The target is a cadherin domain of human protocadherin gamma-B6.

Target sequence: SRDEYRISLSENLPPGSPVLQVTATDQDEGVNAEINYYFRSTAQSTKHMFSLDEKTGMIKNNQSFDFEDVERYTMEVEAKDGGGLSTQCKVIIEILDENDNSPEI

Starting binder sequence: GIDYTHRGFNVYIYVDEYGDLVAKIWDANDNEPFPGMTIEFVVEAKDTSPAAYEKGKKRAEKIIDGLVAAYQ

Predicted complex (target, then binder):
Amino acid sequence: SRDEYRISLSENLPPGSPVLQVTATDQDEGVNAEINYYFRSTAQSTKHMFSLDEKTGMIKNNQSFDFEDVERYTMEVEAKDGGGLSTQCKVIIEILDENDNSPEI
Amino acid sequence: GIDYTHRGFNVYIYVDEYGDLVAKIWDANDNEPFPGMTIEFVVEAKDTSPAAYEKGKKRAEKIIDGLVAAYQ
């Protein structure tokens, strides 16, 4: 019972686009005043392709995707509260190949 | 399962074949030009109660609200 997000994105997604806002989900009080978000155990190539806003949990792509180069990214996001408690989730991003709808060559 | 639209995104919450409550979100091609993305996540493993459904709706809507705010 760990949280996992699975996202499918077009390889044509412009750089700087919002991808997913990760949120700490187990709070019962609805207060997340001191939640910060960090990448954990994430490959360097993935860190170059995505940014994570430590305050909001928003992930954006830094660069254009190329399906033929990398077709899937896996990252772990850790959410820490002010009391030192943390949770984590896995984010799997699949890049969709546009060749099925591409112009013919 | 239940489906509805929130701020230009479709939300579908259903019980998968493993008994887990799953949420799926994708662009409804409304007035906000998002790339045709889909987002899917497990709301609760082995919990399909009405409270779990409400949790799924809240999580999905928070994700959508964040995307809309970031794009606008």
């Amino acid at each position: 019972s760990r949280d996992e997000y699975r996202i499918s994105l077009s390889e044509n997604l412009p750089p700087g686009s919002p991808v997913l806002q990760v949120t700490a989900t187990d709070q019962d009080e609805g207060v997340n005043a001191e939640i910060n978000y960090y990448f954990r155990s994430t490959a360097q190539s993935t860190k170059h392709m995505f940014s994570l806003d430590e305050k909001t949990g928003m992930i954006k792509n830094n660069q254009s995707f190329d399906f033929e180069d990398v077709e899937r990214y896996t990252m772990e996001v850790e959410a820490k509260d002010g009391g030192g408690l943390s949770t984590q989730c896995k984010v799997i991003i699949e890049i969709l190949d546009e060749n099925d709808n591409s112009p013919e060559i | 399962g239940i489906d509805y639209t929130h701020r230009g995104f479709n939300v579908y919450i259903y019980v998968d074949e493993y008994g887990d409550l799953v949420a799926k979100i994708w662009d409804a091609n409304d007035n906000e030009p998002f790339p045709g993305m889909t987002i899917e996540f497990v709301v609760e493993a082995k919990d399909t109660s009405p409270a779990a459904y409400e949790k799924g709706k809240k999580r999905a809507e928070k994700i959508i609200d964040g995307l809309v705010a970031a794009y606008q």

Every structure and every effect on binding described here is computed, not measured.

## Variant 1

In p.Pro33His/p.Ala70Glu, the binder's loop residue Pro33 has no steady contact, while its helical Ala70 rests on target Pro18. Predicted binding is stronger, and this variant becomes the incumbent. His33 only grazes target Leu13, but Glu70 lies against target Pro18, Met58 and Lys60, forming a salt bridge with the lysine. That charge pairing is the likelier benefit, though neither mutation is tested alone.

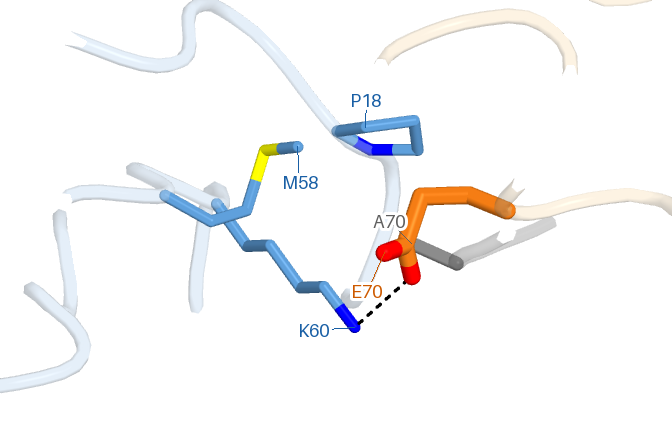
Close-up of p.Ala70Glu with target Pro18, Met58 and Lys60; old side chains are gray, new ones orange and target residues blue. Here and below, any dashes link polar atoms that lie close in one sampled model; the text follows the consensus of the predictions, so the two can differ.

## Variant 2

The mutation p.Tyr71His replaces a helical tyrosine that leans on target Pro18. The modelled interface deteriorates. Histidine merely brushes the proline, suggesting that its smaller, more polar ring covers this nonpolar surface less well.

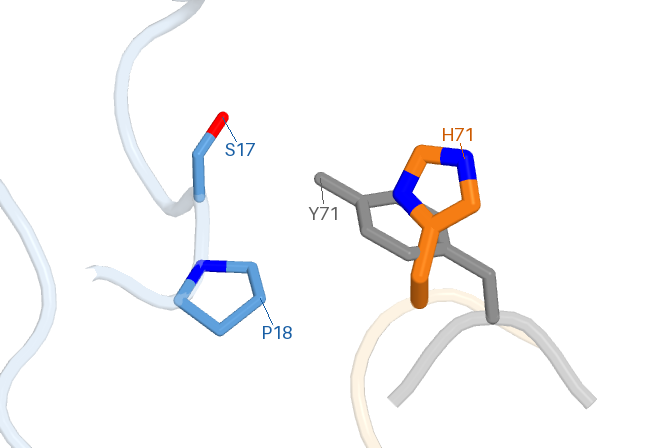
Position 71 in p.Tyr71His, beside target Ser17 and Pro18.

## Variant 3

In p.Asp16Leu/p.Glu70Asp, binder Asp16 is a strand residue without steady contacts, and Glu70 bridges to target Lys60. This is a far poorer predicted binder, with no reliable placement on the target. Shortening the acid may matter, but so may the leucine.

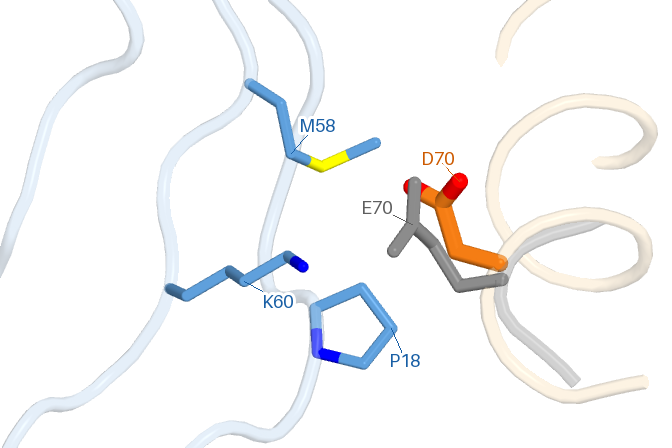
The p.Glu70Asp site, superimposed on the incumbent's pose, with target Pro18, Met58 and Lys60.

## Variant 4

The pair p.Arg59Glu/p.Lys62Arg alters the binder's helix, where Arg59 hydrogen-bonds to target Tyr5 and Lys62 touches target Thr23. Predicted binding is improved, and both mutations are carried forward. Glu59 and Arg62 keep those same partners, so the contacts leave the gain unexplained.

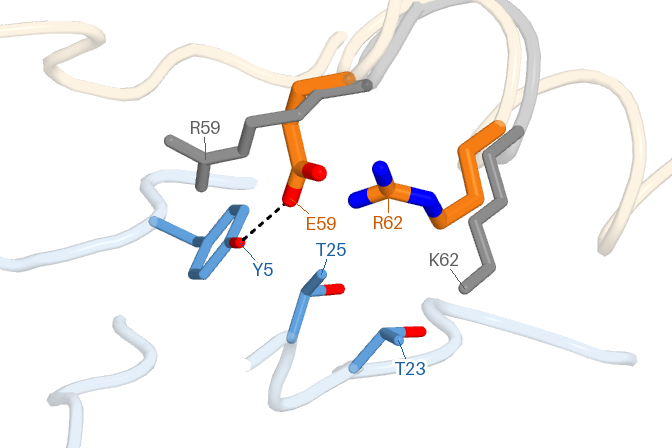
Mutations p.Arg59Glu/p.Lys62Arg near target Tyr5, Thr23 and Thr25.

## Variant 5

With p.Met37Ile/p.Glu40Tyr, the binder changes a loop methionine touching target Leu9 and a strand glutamate whose backbone pairs with target Arg6. Predicted binding is much weaker. The pairing survives, Ile37 adds target Val19, and binder Gly36 gains a backbone bond to target Ser10, while binder Thr38 loses its side-chain hydrogen bond to target Ser8. These modest shifts do not explain so large a drop.

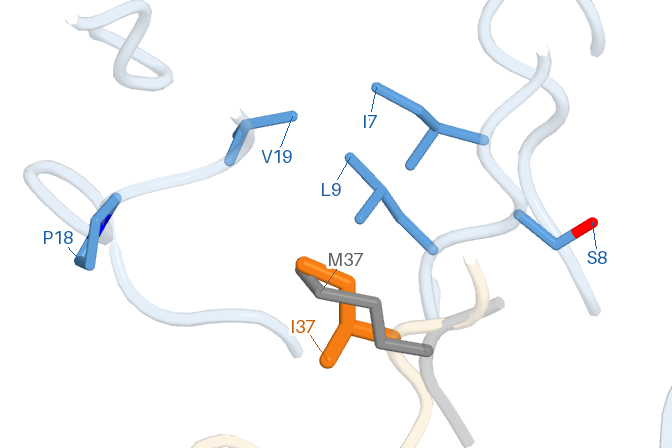
The p.Met37Ile site with target Ile7, Ser8, Leu9, Pro18 and Val19.

## Variant 6

Two strand residues change in p.Asp20Ala/p.Ala45Val: Asp20 skims target Arg2, and Ala45 meets target Ser1. Predicted binding is essentially unchanged, and the incumbent stays. Neither replacement holds a steady contact, so these peripheral interactions seem dispensable.

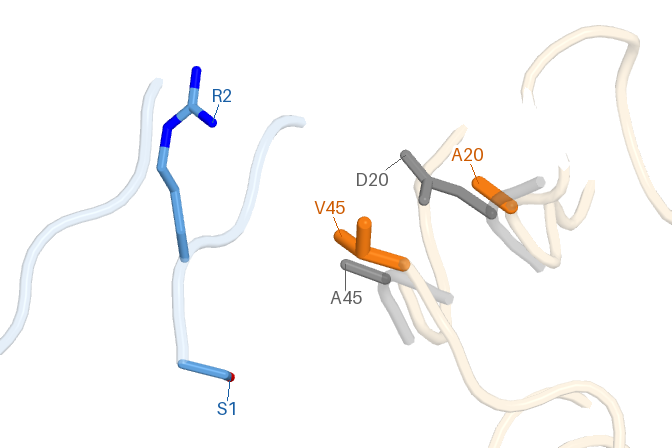
Mutations p.Asp20Ala/p.Ala45Val beside target Ser1 and Arg2.

## Variant 7

In p.His33Phe/p.Ile39Leu/p.Ala45Met, the outgoing residues graze target Leu13, nestle against target Ile7 and touch target Ser1, respectively. The combination is predicted to be very harmful, leaving the binding mode uncertain. Leucine suits a strand less well than β-branched isoleucine, but its share of the loss is unknown.

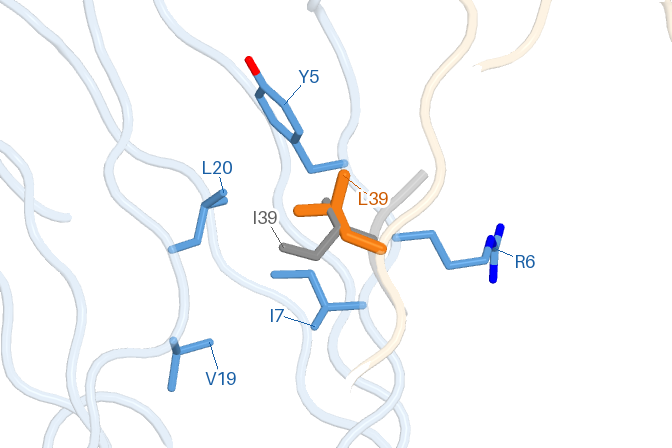
The p.Ile39Leu site among target Tyr5, Arg6, Ile7, Val19 and Leu20.

## Variant 8

The helix mutations p.Glu59Tyr/p.Ile63Val/p.Leu67Asp affect Glu59's hydrogen bond to target Tyr5, Ile63's contact with target Tyr5 and Leu20, and Leu67's with target Pro18 and Val19. Predicted binding is sharply reduced, and no dependable complex emerges. Trimming one hydrophobic side chain and charging another plausibly undermines this nonpolar patch.

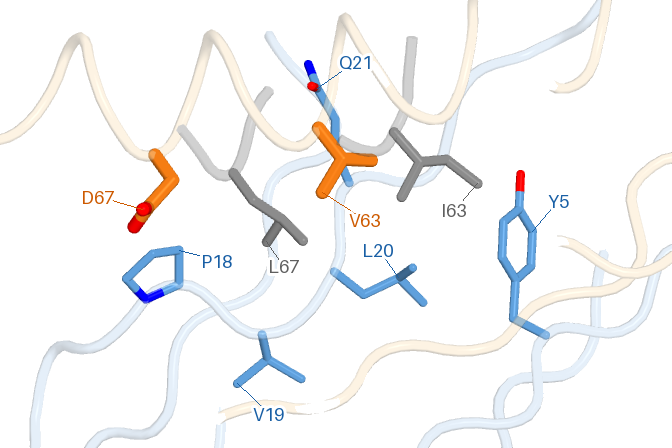
Mutations p.Ile63Val/p.Leu67Asp with target Tyr5, Pro18, Val19, Leu20 and Gln21.

## Variant 9

In p.Tyr18Gln/p.Asp20Ala/p.Phe34Met, the binder's Tyr18 has no steady partner, while Asp20 and Phe34 lightly touch target Arg2 and Pro18, respectively. The modelled interface deteriorates greatly. None of the replacements holds a contact, and binder Thr38 loses its side-chain bond to target Ser8. Since variant 6 tolerates Ala20, suspicion falls on the lost aromatic rings, which may support the binder's fold.

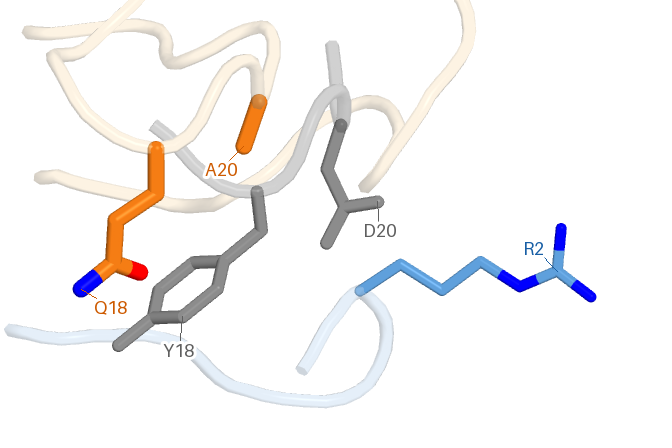
Mutations p.Tyr18Gln/p.Asp20Ala, shown with target Arg2.

## Variant 10

The mutation p.Gly66Ala adds a methyl group where a helical glycine just reaches target Gln21 and Met58. The result is a better predicted binder and the new incumbent. Ala66 sits against target Gln21, probably filling a small gap while also steadying the helix.

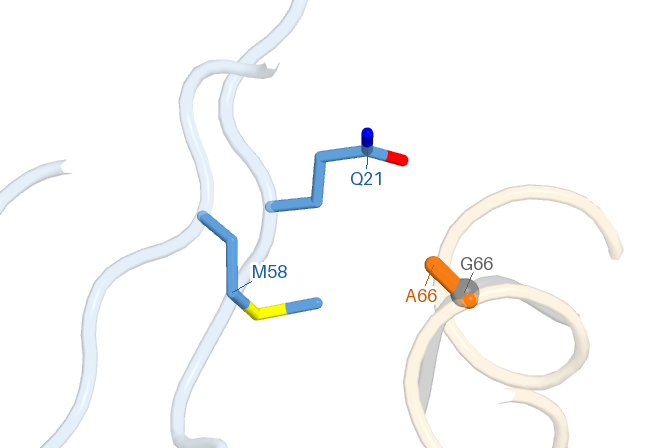
Position 66 in p.Gly66Ala, facing target Gln21 and Met58.

## Variant 11

In p.Val43Leu/p.Glu70Asp, strand residue Val43 lacks steady contacts, whereas Glu70 engages target Pro18, Met58 and Lys60. Predicted binding is far weaker. Leu43 finds no partner; Asp70 keeps the salt bridge but loses target Met58, and binder Thr38's side chain releases target Ser8. Glutamate's length may count alongside its charge, although Leu43 could also be responsible.

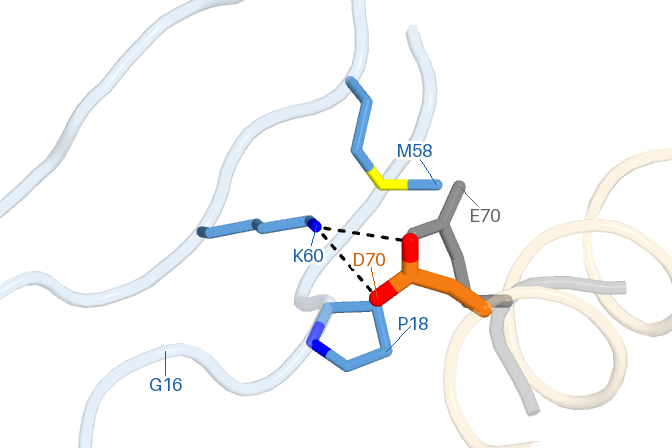
The p.Glu70Asp site with target Gly16, Pro18, Met58 and Lys60.

## Variant 12

The set p.Gly36Ile/p.Phe41Val/p.Glu70Gln replaces a loop glycine brushing target Ser8 and Leu96, a strand phenylalanine against target Tyr5, and the acid paired with target Lys60. It is predicted to be strongly harmful. Ile36 reaches target Ser10 and Asn101, and Val41 still meets target Tyr5, but neutral Gln70 forms no salt bridge. Binder Ile63 and Leu67 lose target Leu20 and Val19, and binder Lys55 approaches the like-charged target Arg2. These costs probably outweigh the gains.

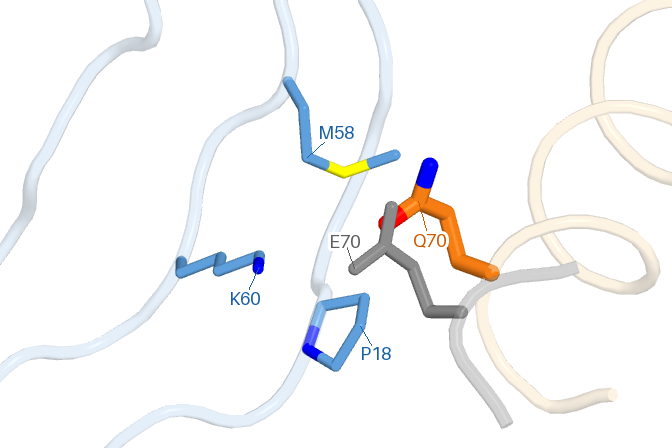
The p.Glu70Gln site beside target Pro18, Met58 and Lys60.

## Variant 13

In p.Pro35Leu/p.Thr38Phe/p.Ala45Arg, loop residue Pro35 skims target Ser10, Thr38 bonds to target Ser8 through backbone and side chain, and Ala45 now has no steady partner. The modelled interface improves, and all three mutations enter the incumbent. Leu35 spreads across target Ser10, Asn12 and Leu13, a plausible source of the gain. Arg45 stays unengaged, and binder Ile39 loses contact with target Leu20. Phe38 keeps only the backbone bond, so the threonine hydroxyl appears inessential.

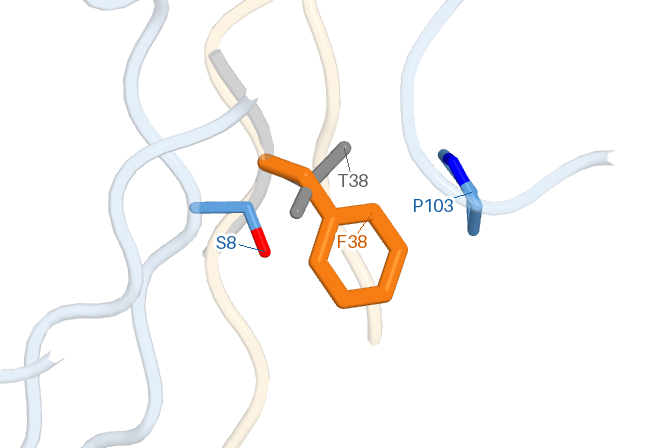
The p.Thr38Phe site with target Ser8 and Pro103.

## Variant 14

The mutation p.Tyr71Ser removes the ring resting on target Pro18. Predicted binding is reduced. Ser71 makes no steady contact, and binder Leu35 trades target Leu13 for a backbone bond to target Ser10, while binder Tyr12 and Trp26 reach target Ile105. As with histidine, poorer coverage of the proline is the likely cost.

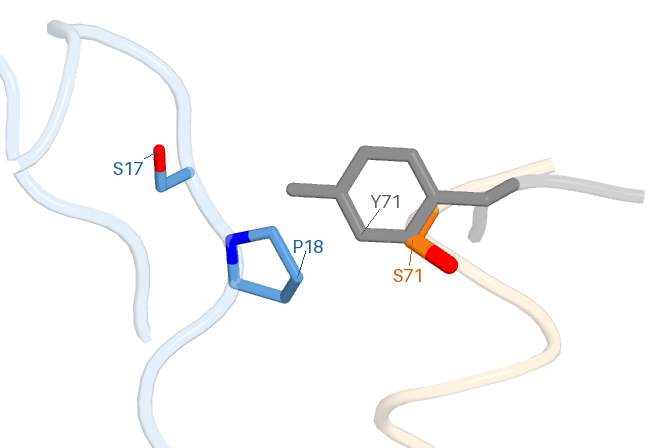
Position 71 in p.Tyr71Ser, beside target Ser17 and Pro18.

## Variant 15

In p.Glu40Asn/p.Arg45Ala/p.Glu70Gln, Glu40 pairs with the backbone of target Arg6, Arg45 has no steady contact, and Glu70 bridges to target Lys60. This variant is a much poorer predicted binder and cannot be placed with confidence. Neutralizing position 70 is again a suspect, as is asparagine's low strand propensity.

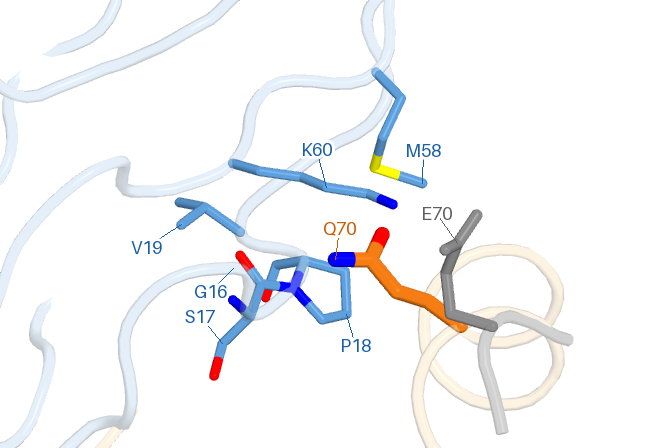
The p.Glu70Gln site, overlaid on the incumbent's pose, with target Gly16, Ser17, Pro18, Val19, Met58 and Lys60.

## Variant 16

The helix pair p.Lys55Ile/p.Leu67Glu changes an unengaged lysine and the leucine covering target Pro18 and Val19. Predicted binding falls steeply, with no trustworthy docked arrangement. As in variant 8, an acid facing nonpolar residues would be costly to bury, though neither variant isolates this effect.

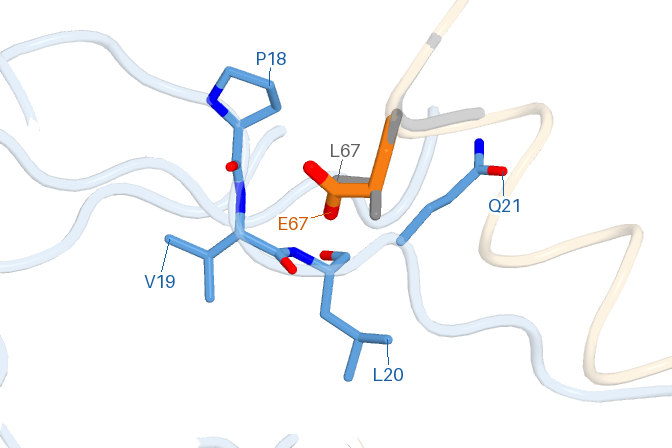
The p.Leu67Glu site, superimposed on the incumbent's pose, with target Pro18, Val19, Leu20 and Gln21.

## Variant 17

With p.Glu59Gln, an amide replaces the carboxylate that hydrogen-bonds to target Tyr5. The change is predicted to be very harmful. Gln59 holds no steady contact, binder Arg62 loses a hydrogen bond to the backbone of target Gln21, and binder Ile63 leaves target Tyr5, although binder Ile39 regains target Leu20. The bond to the tyrosine, which arginine also made, may help position the helix.

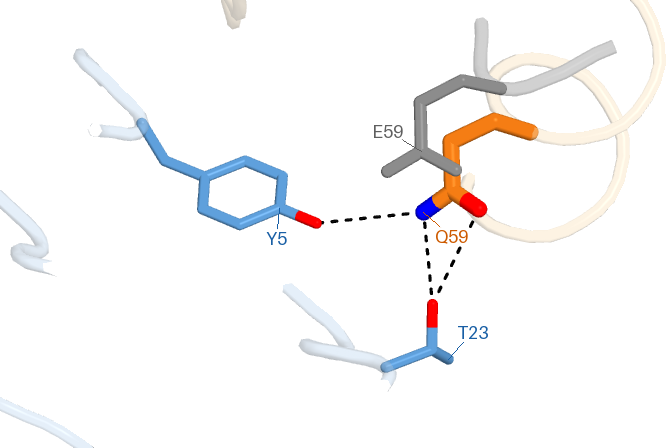
Position 59 in p.Glu59Gln, with target Tyr5 and Thr23.

## Variant 18

In p.Phe41Trp/p.Val42Trp/p.Ala66Trp, Phe41 lies against target Tyr5, Val42 grazes target Arg2 and Glu4, and Ala66 touches target Gln21. The modelled interface deteriorates markedly. Trp41 keeps target Tyr5, Trp42 meets target Glu4, and Trp66 spans target Pro18, Leu20, Gln21 and Met58. Binder Leu35, however, loses target Ser10, Asn12 and Leu13, suggesting that the added bulk shifts the binder.

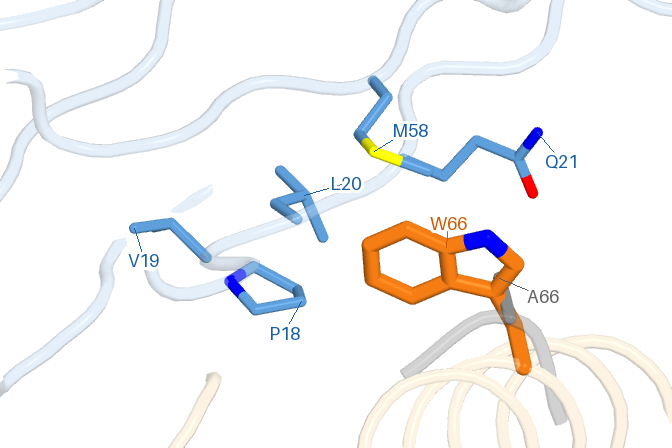
The p.Ala66Trp site among target Pro18, Val19, Leu20, Gln21 and Met58.

## What the predictions favor

The best design is variant 13, which also carries the mutations of variants 1, 4 and 10. It is a far better predicted binder than the start, with a confidently modelled interface.

Final binder sequence: GIDYTHRGFNVYIYVDEYGDLVAKIWDANDNEHFLGMFIEFVVERKDTSPAAYEKGKKEAERIIDALVAEYQ

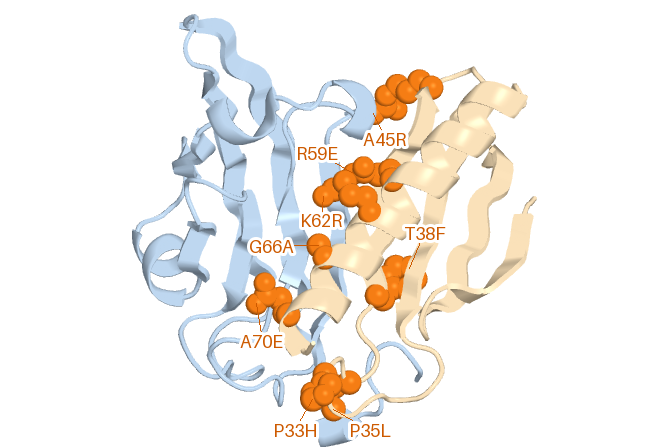
The final complex, with the target pale blue, the binder pale orange and side chains that differ from the start as orange spheres.

The predictions favor a binder strand that pairs with target Ser8 and Arg6 through the backbone at positions 38 and 40. Hydrophobic side chains flank that pairing: Leu35 by target Ser10, Asn12 and Leu13, Met37 on target Leu9, Ile39 on target Ile7 and Phe41 on target Tyr5.

On the binder's helix, they favor nonpolar Ile63 and Leu67 over target Tyr5 and Pro18 to Leu20, a small alanine at 66, and a tyrosine at 71 covering target Pro18. Polar anchors complete the fit: Glu59 to target Tyr5, Arg62 to the backbone of target Gln21, and Glu70 to target Lys60.

Single mutations argue against glutamine at 59, glycine at 66, and histidine or serine at 71. Combined mutations warn, less conclusively, against acids at 67, shortening or neutralizing Glu70, and crowding the interface with tryptophans.